The surface this nanobody covers on the probable GTP-binding protein EngB is mostly helical. Two stretches of helix and one loop residue present a mixture of lysines, acidic groups and hydrophobic side chains. All structures and binding changes described here come from computation, not from laboratory measurement.

Target sequence: MKIKTVEFARSAFNEEQYPKDNLPQIVIVGRSNVGKSTLINTVLNRKNLAKTSSRPGKTRGINFYLINNKFYLVDLPGYGYAKVSKEMKKQWAHNIETFLNTSQNLRHGLFLIDIRRNPTEDDFLMINWFKHKNLPFTVVLTKADKVNKSESRKAVEDICKIFKINREEVIIFSALEKMGVSQVLSIFEKYA

Starting nanobody: EVQLVESGGGLVQPGGSLRLSCAASGFPLSLYRMSWVRQAPGKGLEWIGRISVRGRTKYNPSLESLVTISRDNSKNTLYLQMNSLRAEDTATYYCARMELFGAGDDIDDLDYWGQGTTVTVSS

Predicted complex (target, then binder):
């Protein structure tokens, strides 16, 4: 897919703020600091489009990016950040649960996991939501420039075994080396 | 609507065993971490343990030799097996759902509770 236009459409903090058109949605999910913002900017060929929270302790909304006026790339707030209040964690959980339960146009999930780390319980929880809803998903192993080819092959094998998925449902990604960009764009082409 | 209904409580002799059940409805049990909590008469709430979405358990250290938490996702049911029961284990037993991304072994992370089932350990 060629990315012709990219527009930040909105940030939603509740269901009333979700887009009301019927455009397809592809969601990006991952732990804080997994490289989600960097992936978004790299794949969309934009600088500073997706940002980490600029204020510690502030609730982040669900960000909707309109791509080619045809579909939304949906950036969910990162989970697992230890330096936030219990009440903020509850609000994050509520917002994500509401989105996952009420979205009618969600077509695919990109689940980002740092290639050097084992999946967390929260990663399983999020993937299990997609499995429960019978929605297809792809695991994106980020920061692949930090490992050699042997380590990369092992990580893919481990992910396939752990989540019971095929190799074609895994993408090896590096923003630094621009590795995996065309594969992510192919997901957009297939599910948008 | 989210509902949790405990059952299996009753009178049991000291040294006996009992299995409590918690039937969940309104949500898939497999998507949430789940906990058991108890309250002895006139006492505060005591966290017993939890089970993760992967089936990993963690227990209150003072109780871990006495209890086992399990679940059957196909029946949407959570279980608490209790062994070698003592008079001090007399309490109302609650199952509770942990909120999404709840991080701790803390009662404050529990968003929905059952009505409880009473266990009496007496001769």
């Amino acid at each position: 897919m060629k990315i012709k236009t990219v527009e930040f459409a909105r940030s939603a903090f509740n269901e009333e703020q979700y887009p009301k058109d019927n455009l397809p949605q592809i969601v990006i999910v991952g732990r804080s600091n997994v490289g989600k913002s960097t992936l978004i900017n790299t794949v969309l060929n934009r600088k500073n489009l997706a940002k980490t929270s600029s204020r510690p302790g502030k609730t982040r909304g669900i960000n909707f990016y309109l791509i080619n006026n045809k579909f939304y790339l949906v950036d969910l707030p990162g989970y697992g950040y230890a330096k936030v209040s219990k009440e903020m964690k509850k609000q994050w959980a509520h917002n994500i649960e509401t989105f996952l339960n009420t979205s009618q146009n969600l077509r695919h999930g990109l689940f980002l996991i740092d290639i050097r780390r084992n999946p967390t319980e929260d990663d399983f929880l999020m993937i299990n939501w997609f499995k429960h809803k019978n929605l297809p998903f792809t695991v994106v192993l980020t920061k692949a420039d930090k490992v050699n080819k042997s380590e990369s092959r092992k990580a893919v094998e481990d992910i396939c075994k752990i989540f019971k998925i095929n190799r074609e449902e895994v993408i090896i990604f590096s923003a630094l080396e621009k590795m995996g960009v065309s594969q992510v764009l192919s997901i957009f082409e297939k599910y948008a | 609507e989210v509902q949790l209904v405990e059952s299996g409580g009753g009178l049991v002799q000291p040294g006996g065993s009992l299995r409590l059940s918690c039937a969940a409805s309104g949500f898939p049990l497999s998507l949430y971490r789940m906990s058991w909590v108890r309250q002895a008469p006139g006492k505060g709430l005591e966290w017993i343990g939890r089970i993760s979405v992967r089936g990993r358990t963690k227990y209150n250290p003072s109780l871990e030799s006495l209890v086992t938490i399990s679940r059957d996702n196909s029946k949407n049911t959570l279980y608490l097996q209790m062994n070698s029961l003592r008079a001090e284990d007399t309490a109302t037993y609650y199952c509770a759902r942990m909120e999404l991304f709840g991080a701790g072994d803390d009662i404050d992370d529990l968003d929905y509770w059952g009505q409880g089932t009473t266990v009496t350990v007496s001769s």

Residues are numbered sequentially along each chain, not by an antibody scheme. At the start, the binder's CDR1 loop lies against target Asn128, Trp129 and His132, while CDR2 meets target Glu121, Phe124 and Leu125. CDR3 stretches from target Lys86 and Lys90 across to Leu125 and Met126. Each trial makes one or more substitutions in the parent, meaning the best design so far.

For the R56I variant, predicted affinity holds about steady. The binder's Arg56, in CDR2, only grazes target Glu121, and isoleucine finds no lasting partner. A few other contacts lapse, including the hydrogen bond from binder Ser52 to target Glu121, at no evident cost. The starting design remains the parent.

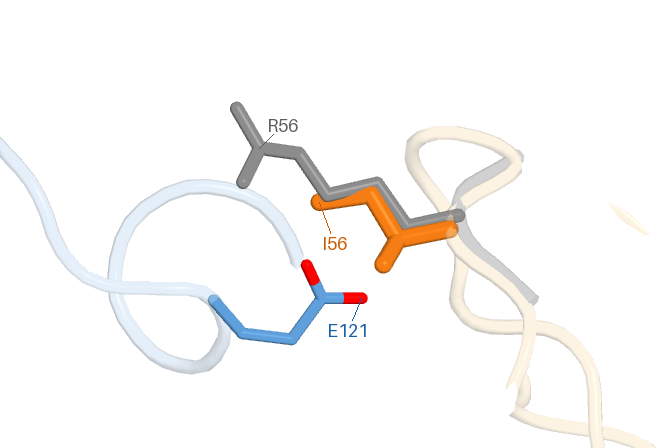
R56I near target Glu121, with the old side chain in gray, the new one in orange and the target in blue. These views use one predicted model apiece and draw its polar contacts as dashes; only those that persist from model to model count as bonds in the text.

The E99M variant is predicted to be a far stronger binder than the parent. In CDR3, Glu99 rests against target Lys90 without forming a salt bridge, whereas methionine lies against both Lys89 and Lys90. Lysine has a long hydrocarbon stem beneath its charged tip, and a flexible, nonpolar side chain probably suits these stems better than a carboxylate does. E99M is carried forward.

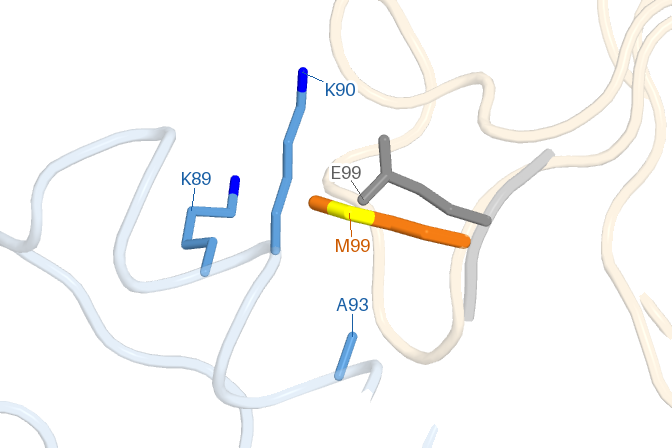
E99M with target Lys89, Lys90 and Ala93.

Let's talk about S30I, R56I and M98E. Together they help predicted binding slightly. In CDR1, position 30 trades a glancing contact with target Asn128 for one with His132. Binder Ile56 has no steady partner, nor does CDR3 position 98 before or after, so the contacts do not explain the gain. All three substitutions join the parent.

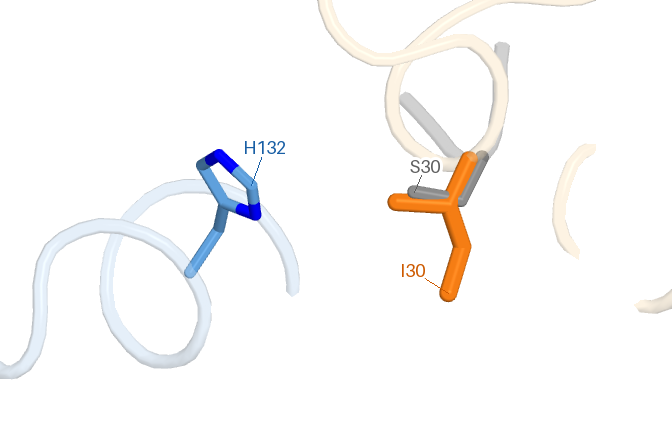
S30I with target His132.

With R33I, M99F and F101W in place, the binder is expected to underperform the parent by a wide margin. In CDR1, isoleucine gives up Arg33's salt bridge to target Asp122 and its contact with Glu121. In CDR3, Phe99 meets the same lysines as methionine, while Trp101 keeps phenylalanine's partners and adds target Trp92 and Leu125. The larger rings may crowd the interface, though no single substitution can be blamed. The parent stays.

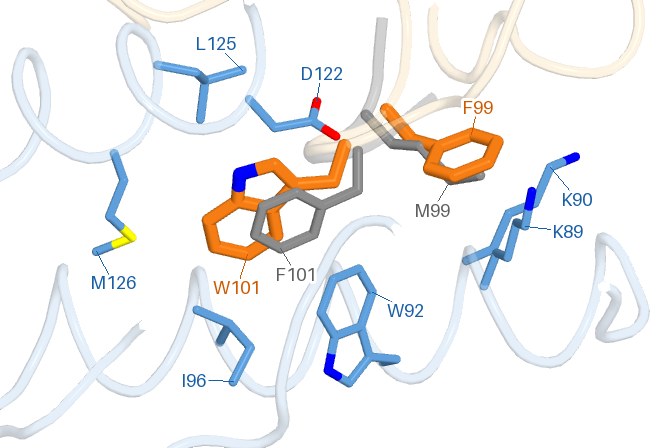
F101W and M99F with target Lys89, Lys90, Trp92, Ile96, Asp122, Leu125 and Met126.

Relative to the parent, the CDR3 substitutions L100S, F101M and G104S make the modelled interaction much weaker. Binder Ser100 hydrogen-bonds to target Glu97 but loses leucine's contacts with Leu125 and Trp129. Binder Met101 leaves target Tyr79 and Ile96 for Trp92, Ala93 and Leu125, while position 104 stays unengaged. Disturbed hydrophobic packing is a plausible cause, and the set is dropped.

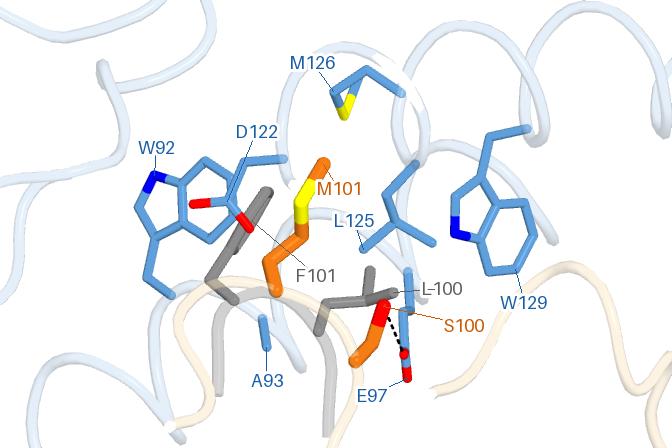
F101M and L100S with target Trp92, Ala93, Glu97, Asp122, Leu125, Met126 and Trp129.

For the variant with L100S alone, computed affinity declines. Serine forms hydrogen bonds to target Glu97 and Trp129, but the packing against Leu125 and Trp129 is gone. Binder Tyr32 and Arg97 also lose their polar bonds to target Glu97. The new hydrogen bonds apparently cannot repay these losses, so leucine stays. The drop is smaller than in the previous trial, suggesting that F101M, G104S or both added harm there.

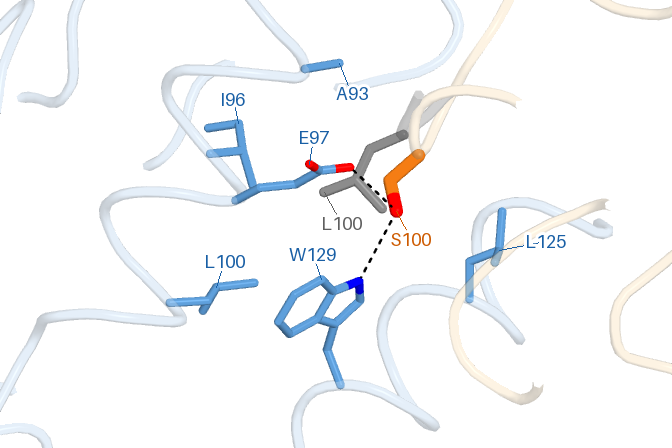
L100S with the target's Ala93, Ile96, Glu97, Leu100, Leu125 and Trp129.

The variant carrying P28L, R54M and M99Y is a weaker predicted binder than the parent. Leu28 in CDR1 keeps proline's contact with target His132. Met54 in CDR2 still touches target Phe124 but no longer Glu121, an acid better matched to arginine. Binder Tyr99 adds target Ala93, and nearby salt bridges to the lysines rearrange. Any of these shifts could contribute, and none of the substitutions is kept.

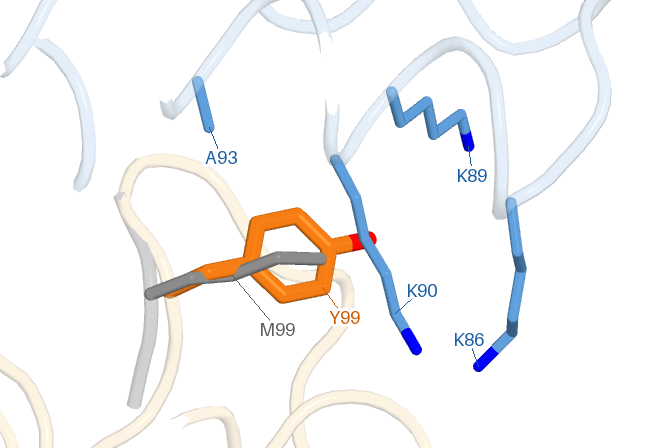
M99Y with target Lys86, Lys89, Lys90 and Ala93.

Consider V53I. It leaves predicted binding about the same. This CDR2 valine touches target Leu125 and makes a backbone hydrogen bond to Glu121. Isoleucine preserves both and also leans on target Glu121 and Phe124, while binder Tyr32 slips off target Trp129. There seems to be room for an extra carbon but no net reward, so valine remains.

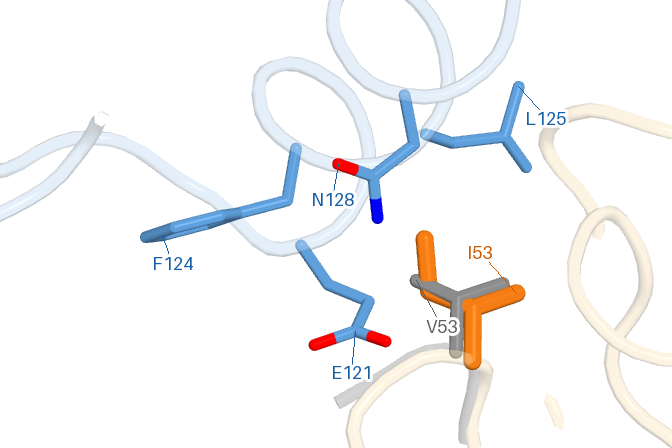
V53I with target Glu121, Phe124, Leu125 and Asn128.

With P28S, L31W and L100R in place, the binder falls far short of the parent in the prediction. The complex cannot be modelled reliably, so only the old contacts offer clues. Binder Pro28 and Leu31, both in CDR1, share target His132, while binder Leu31 and Leu100 both touch target Trp129. A bulky ring or a charge may fit this patch poorly. The parent is retained.

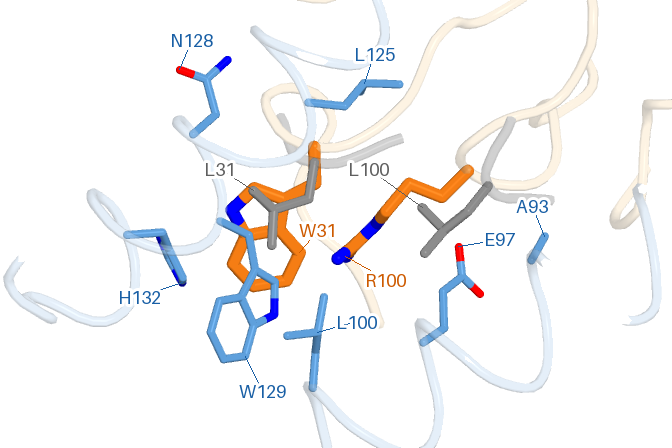
L100R and L31W with target residues including Glu97, Leu125, Asn128, Trp129 and His132.

Compared with the parent, P28T, L31N and V53Y make the computed interaction far weaker. Yet each adds hydrogen bonding: Thr28 to target His132, Asn31 to target Asn128, and Tyr53 to the target backbone at Phe124 and Leu125. Meanwhile, binder positions 31, 32, 100 and 101 lose packing against target His132, Trp129, Leu125 and Asp122, respectively. Polar groups must shed water to bond with each other, which may make this a poor trade. The set is discarded.

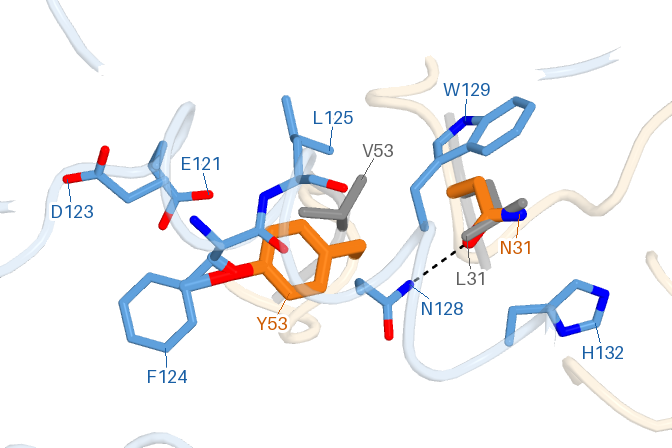
V53Y and L31N with target residues including Phe124, Leu125, Asn128, Trp129 and His132.

For the F101I variant, predicted affinity falls. The binder's Phe101 sits among target Tyr79, Ile96, Asp122 and Met126, and isoleucine reaches all but Asp122. New polar contacts elsewhere do not rescue it. Since both side chains are hydrophobic, this pocket probably also responds to size and shape, preferring the flat ring to a shorter, branched chain. Phenylalanine stays.

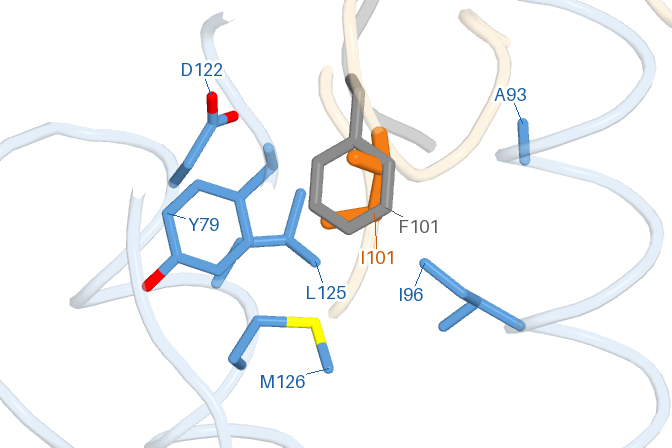
F101I with target Tyr79, Ala93, Ile96, Asp122, Leu125 and Met126.

The variant combining P28A, R33A and D105N is modelled as a stronger binder than the parent. Binder Ala28 still touches target His132, and CDR3 position 105 has no steady contact either way. Ala33 gives up arginine's contact with target Glu121 and its salt bridge to Asp122, while binder Arg54 gains a salt bridge to Glu121. Removing one arginine may let the other settle, but the individual effects are not separated. All three substitutions are carried forward.

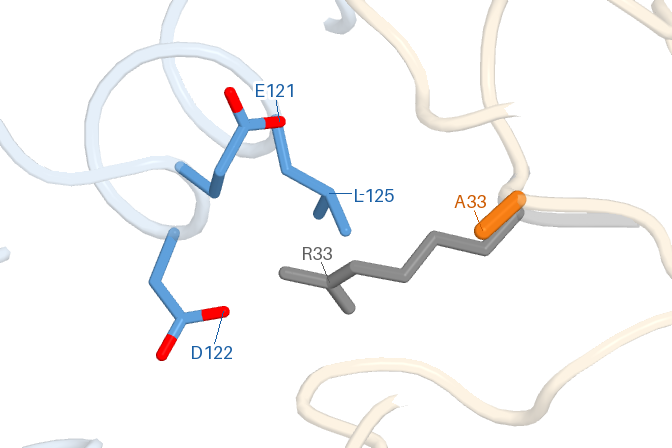
R33A with target Glu121, Asp122 and Leu125.

Let's look at D108Q. It makes no appreciable difference to predicted binding. Asp108 in CDR3 forms a salt bridge with target Lys86 and a backbone hydrogen bond to Lys90. Glutamine keeps the backbone bond and simply rests against Lys86, while binder residues 99 to 101 pick up contact with target Ala93. The charge pair seems either dispensable or compensated. The parent keeps aspartate.

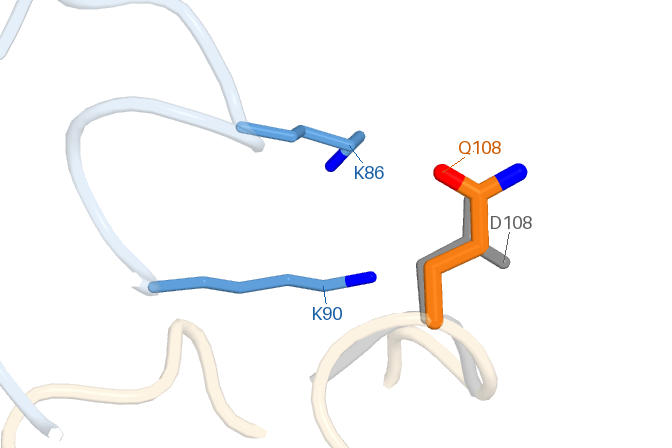
D108Q with target Lys86 and Lys90.

With A28E, L31F and M99W in place, the binder is predicted to do far worse than the parent. Binder Glu28 leaves target His132 for a salt bridge with Lys133, which binder Phe31 also reaches, and binder Trp99 adds target Ala93. However, binder Tyr32 loses target Trp129, and binder Asp108 loses its bridge to target Lys86. The added bulk may disturb the fit even as it touches more of the target. None is kept.

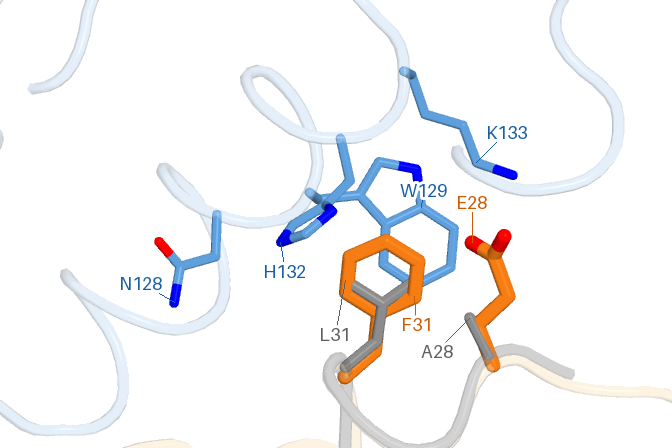
L31F and A28E with target Asn128, Trp129, His132 and Lys133.

Relative to the parent, M99W, F101M and G102F weaken the modelled interaction. Within CDR3, Trp99 retains only target Lys90, and Met101 exchanges target Ile96 for Trp92. Where binder Gly102 merely brushes target Lys89, phenylalanine spreads over Lys86, Lys89 and Lys90. Binder Asp108 loses both its links to these lysines, suggesting that the loop rearranges at a cost. The parent is unchanged.

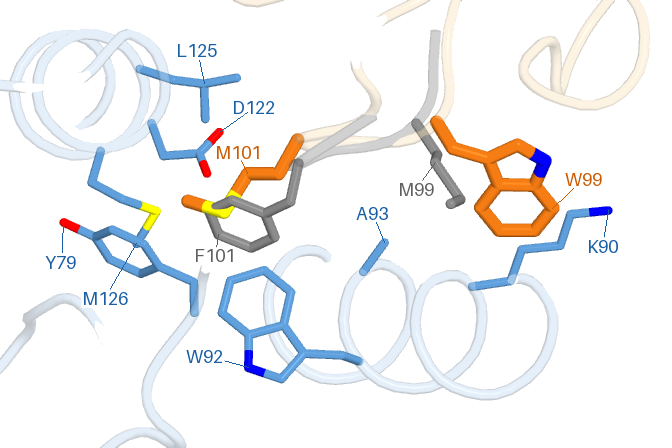
F101M and M99W with target Tyr79, Lys90, Trp92, Ala93, Asp122, Leu125 and Met126.

For the variant with L31F, R54Y and R97S, expected affinity drops sharply. No trustworthy arrangement of the complex emerges, so the new contacts are unknown. In the parent, Leu31 lies against target Asn128, Trp129 and His132, while Arg54 and the CDR3 residue Arg97 pair with target Glu121 and Glu97. Removing those charges while enlarging position 31 may be too much to absorb. The set is dropped.

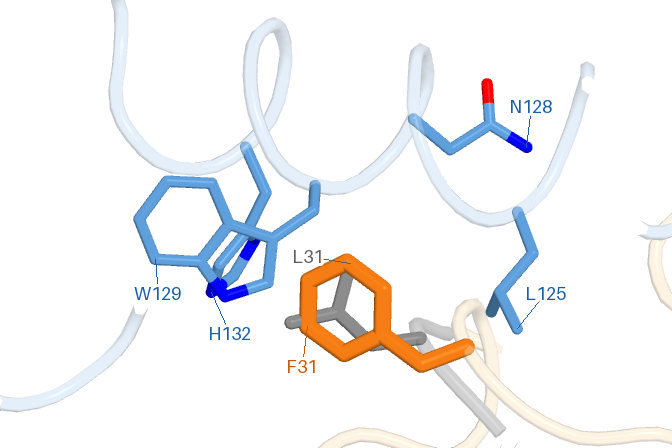
L31F with target Leu125, Asn128, Trp129 and His132.

The variant carrying Y32L, L100K and F101N is computed to be a far weaker binder than the parent, and it too cannot be placed with confidence. In CDR1, Tyr32 hydrogen-bonds to target Glu97 and touches Trp129, and leucine has neither its hydroxyl nor its ring. Lysine and asparagine bring charge and polarity where binder Leu100 and Phe101 meet largely nonpolar surface, a likely mismatch. The parent stands.

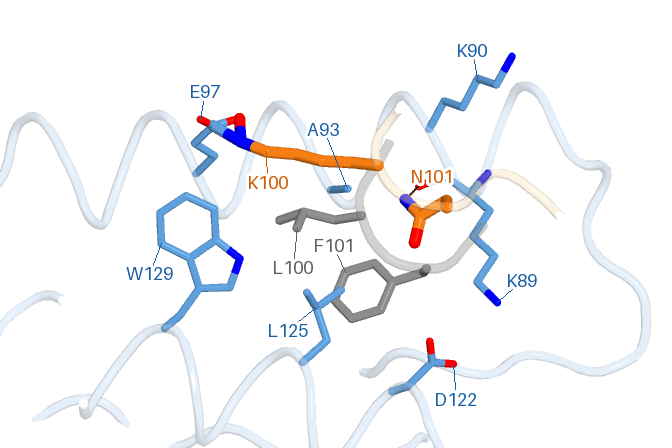
F101N and L100K with target Lys89, Lys90, Ala93, Glu97, Asp122, Leu125 and Trp129.

The best design overall carries P28A, S30I, R33A, R56I, M98E, E99M and D105N. It is predicted to bind far better than the starting nanobody, with moderate confidence in the modelled interface.

Final sequence: EVQLVESGGGLVQPGGSLRLSCAASGFALILYAMSWVRQAPGKGLEWIGRISVRGITKYNPSLESLVTISRDNSKNTLYLQMNSLRAEDTATYYCAREMLFGAGNDIDDLDYWGQGTTVTVSS

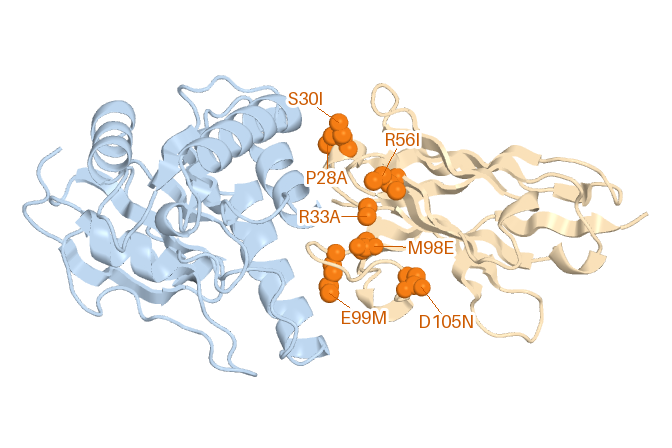
The final complex, with the target in pale blue, the binder in pale orange and side chains that differ from the start as orange spheres.

Against this target, the predictions favor a hydrophobic run in CDR3 with carefully matched shapes. Binder Met99 lies along target Lys89 and Lys90, where it does far better than glutamate. Binder Leu100 covers target Glu97 and Leu125, and binder Phe101 fills the pocket around target Tyr79, Ile96 and Met126. These choices have the firmest support, because each is compared with an alternative in a single substitution.

Around that center, the favored design keeps Leu31 and Tyr32 against target Trp129, with Tyr32 and Arg97 bonding to target Glu97 and Arg54 pairing with target Glu121. The case for these side chains is less direct, since they change only in combinations. There is some freedom elsewhere in the binder: position 53 accepts valine or isoleucine, position 108 accepts aspartate or glutamine, and neither Arg33 nor Arg56 appears necessary.

The predictions disfavor serine at binder position 100 and isoleucine at 101. They also disfavor every tested combination that puts a positive charge at 100, replaces Phe101, or places an aromatic ring at 31 or 99. On this surface, they favor preserving close nonpolar packing over trading it for extra hydrogen bonds or bulk.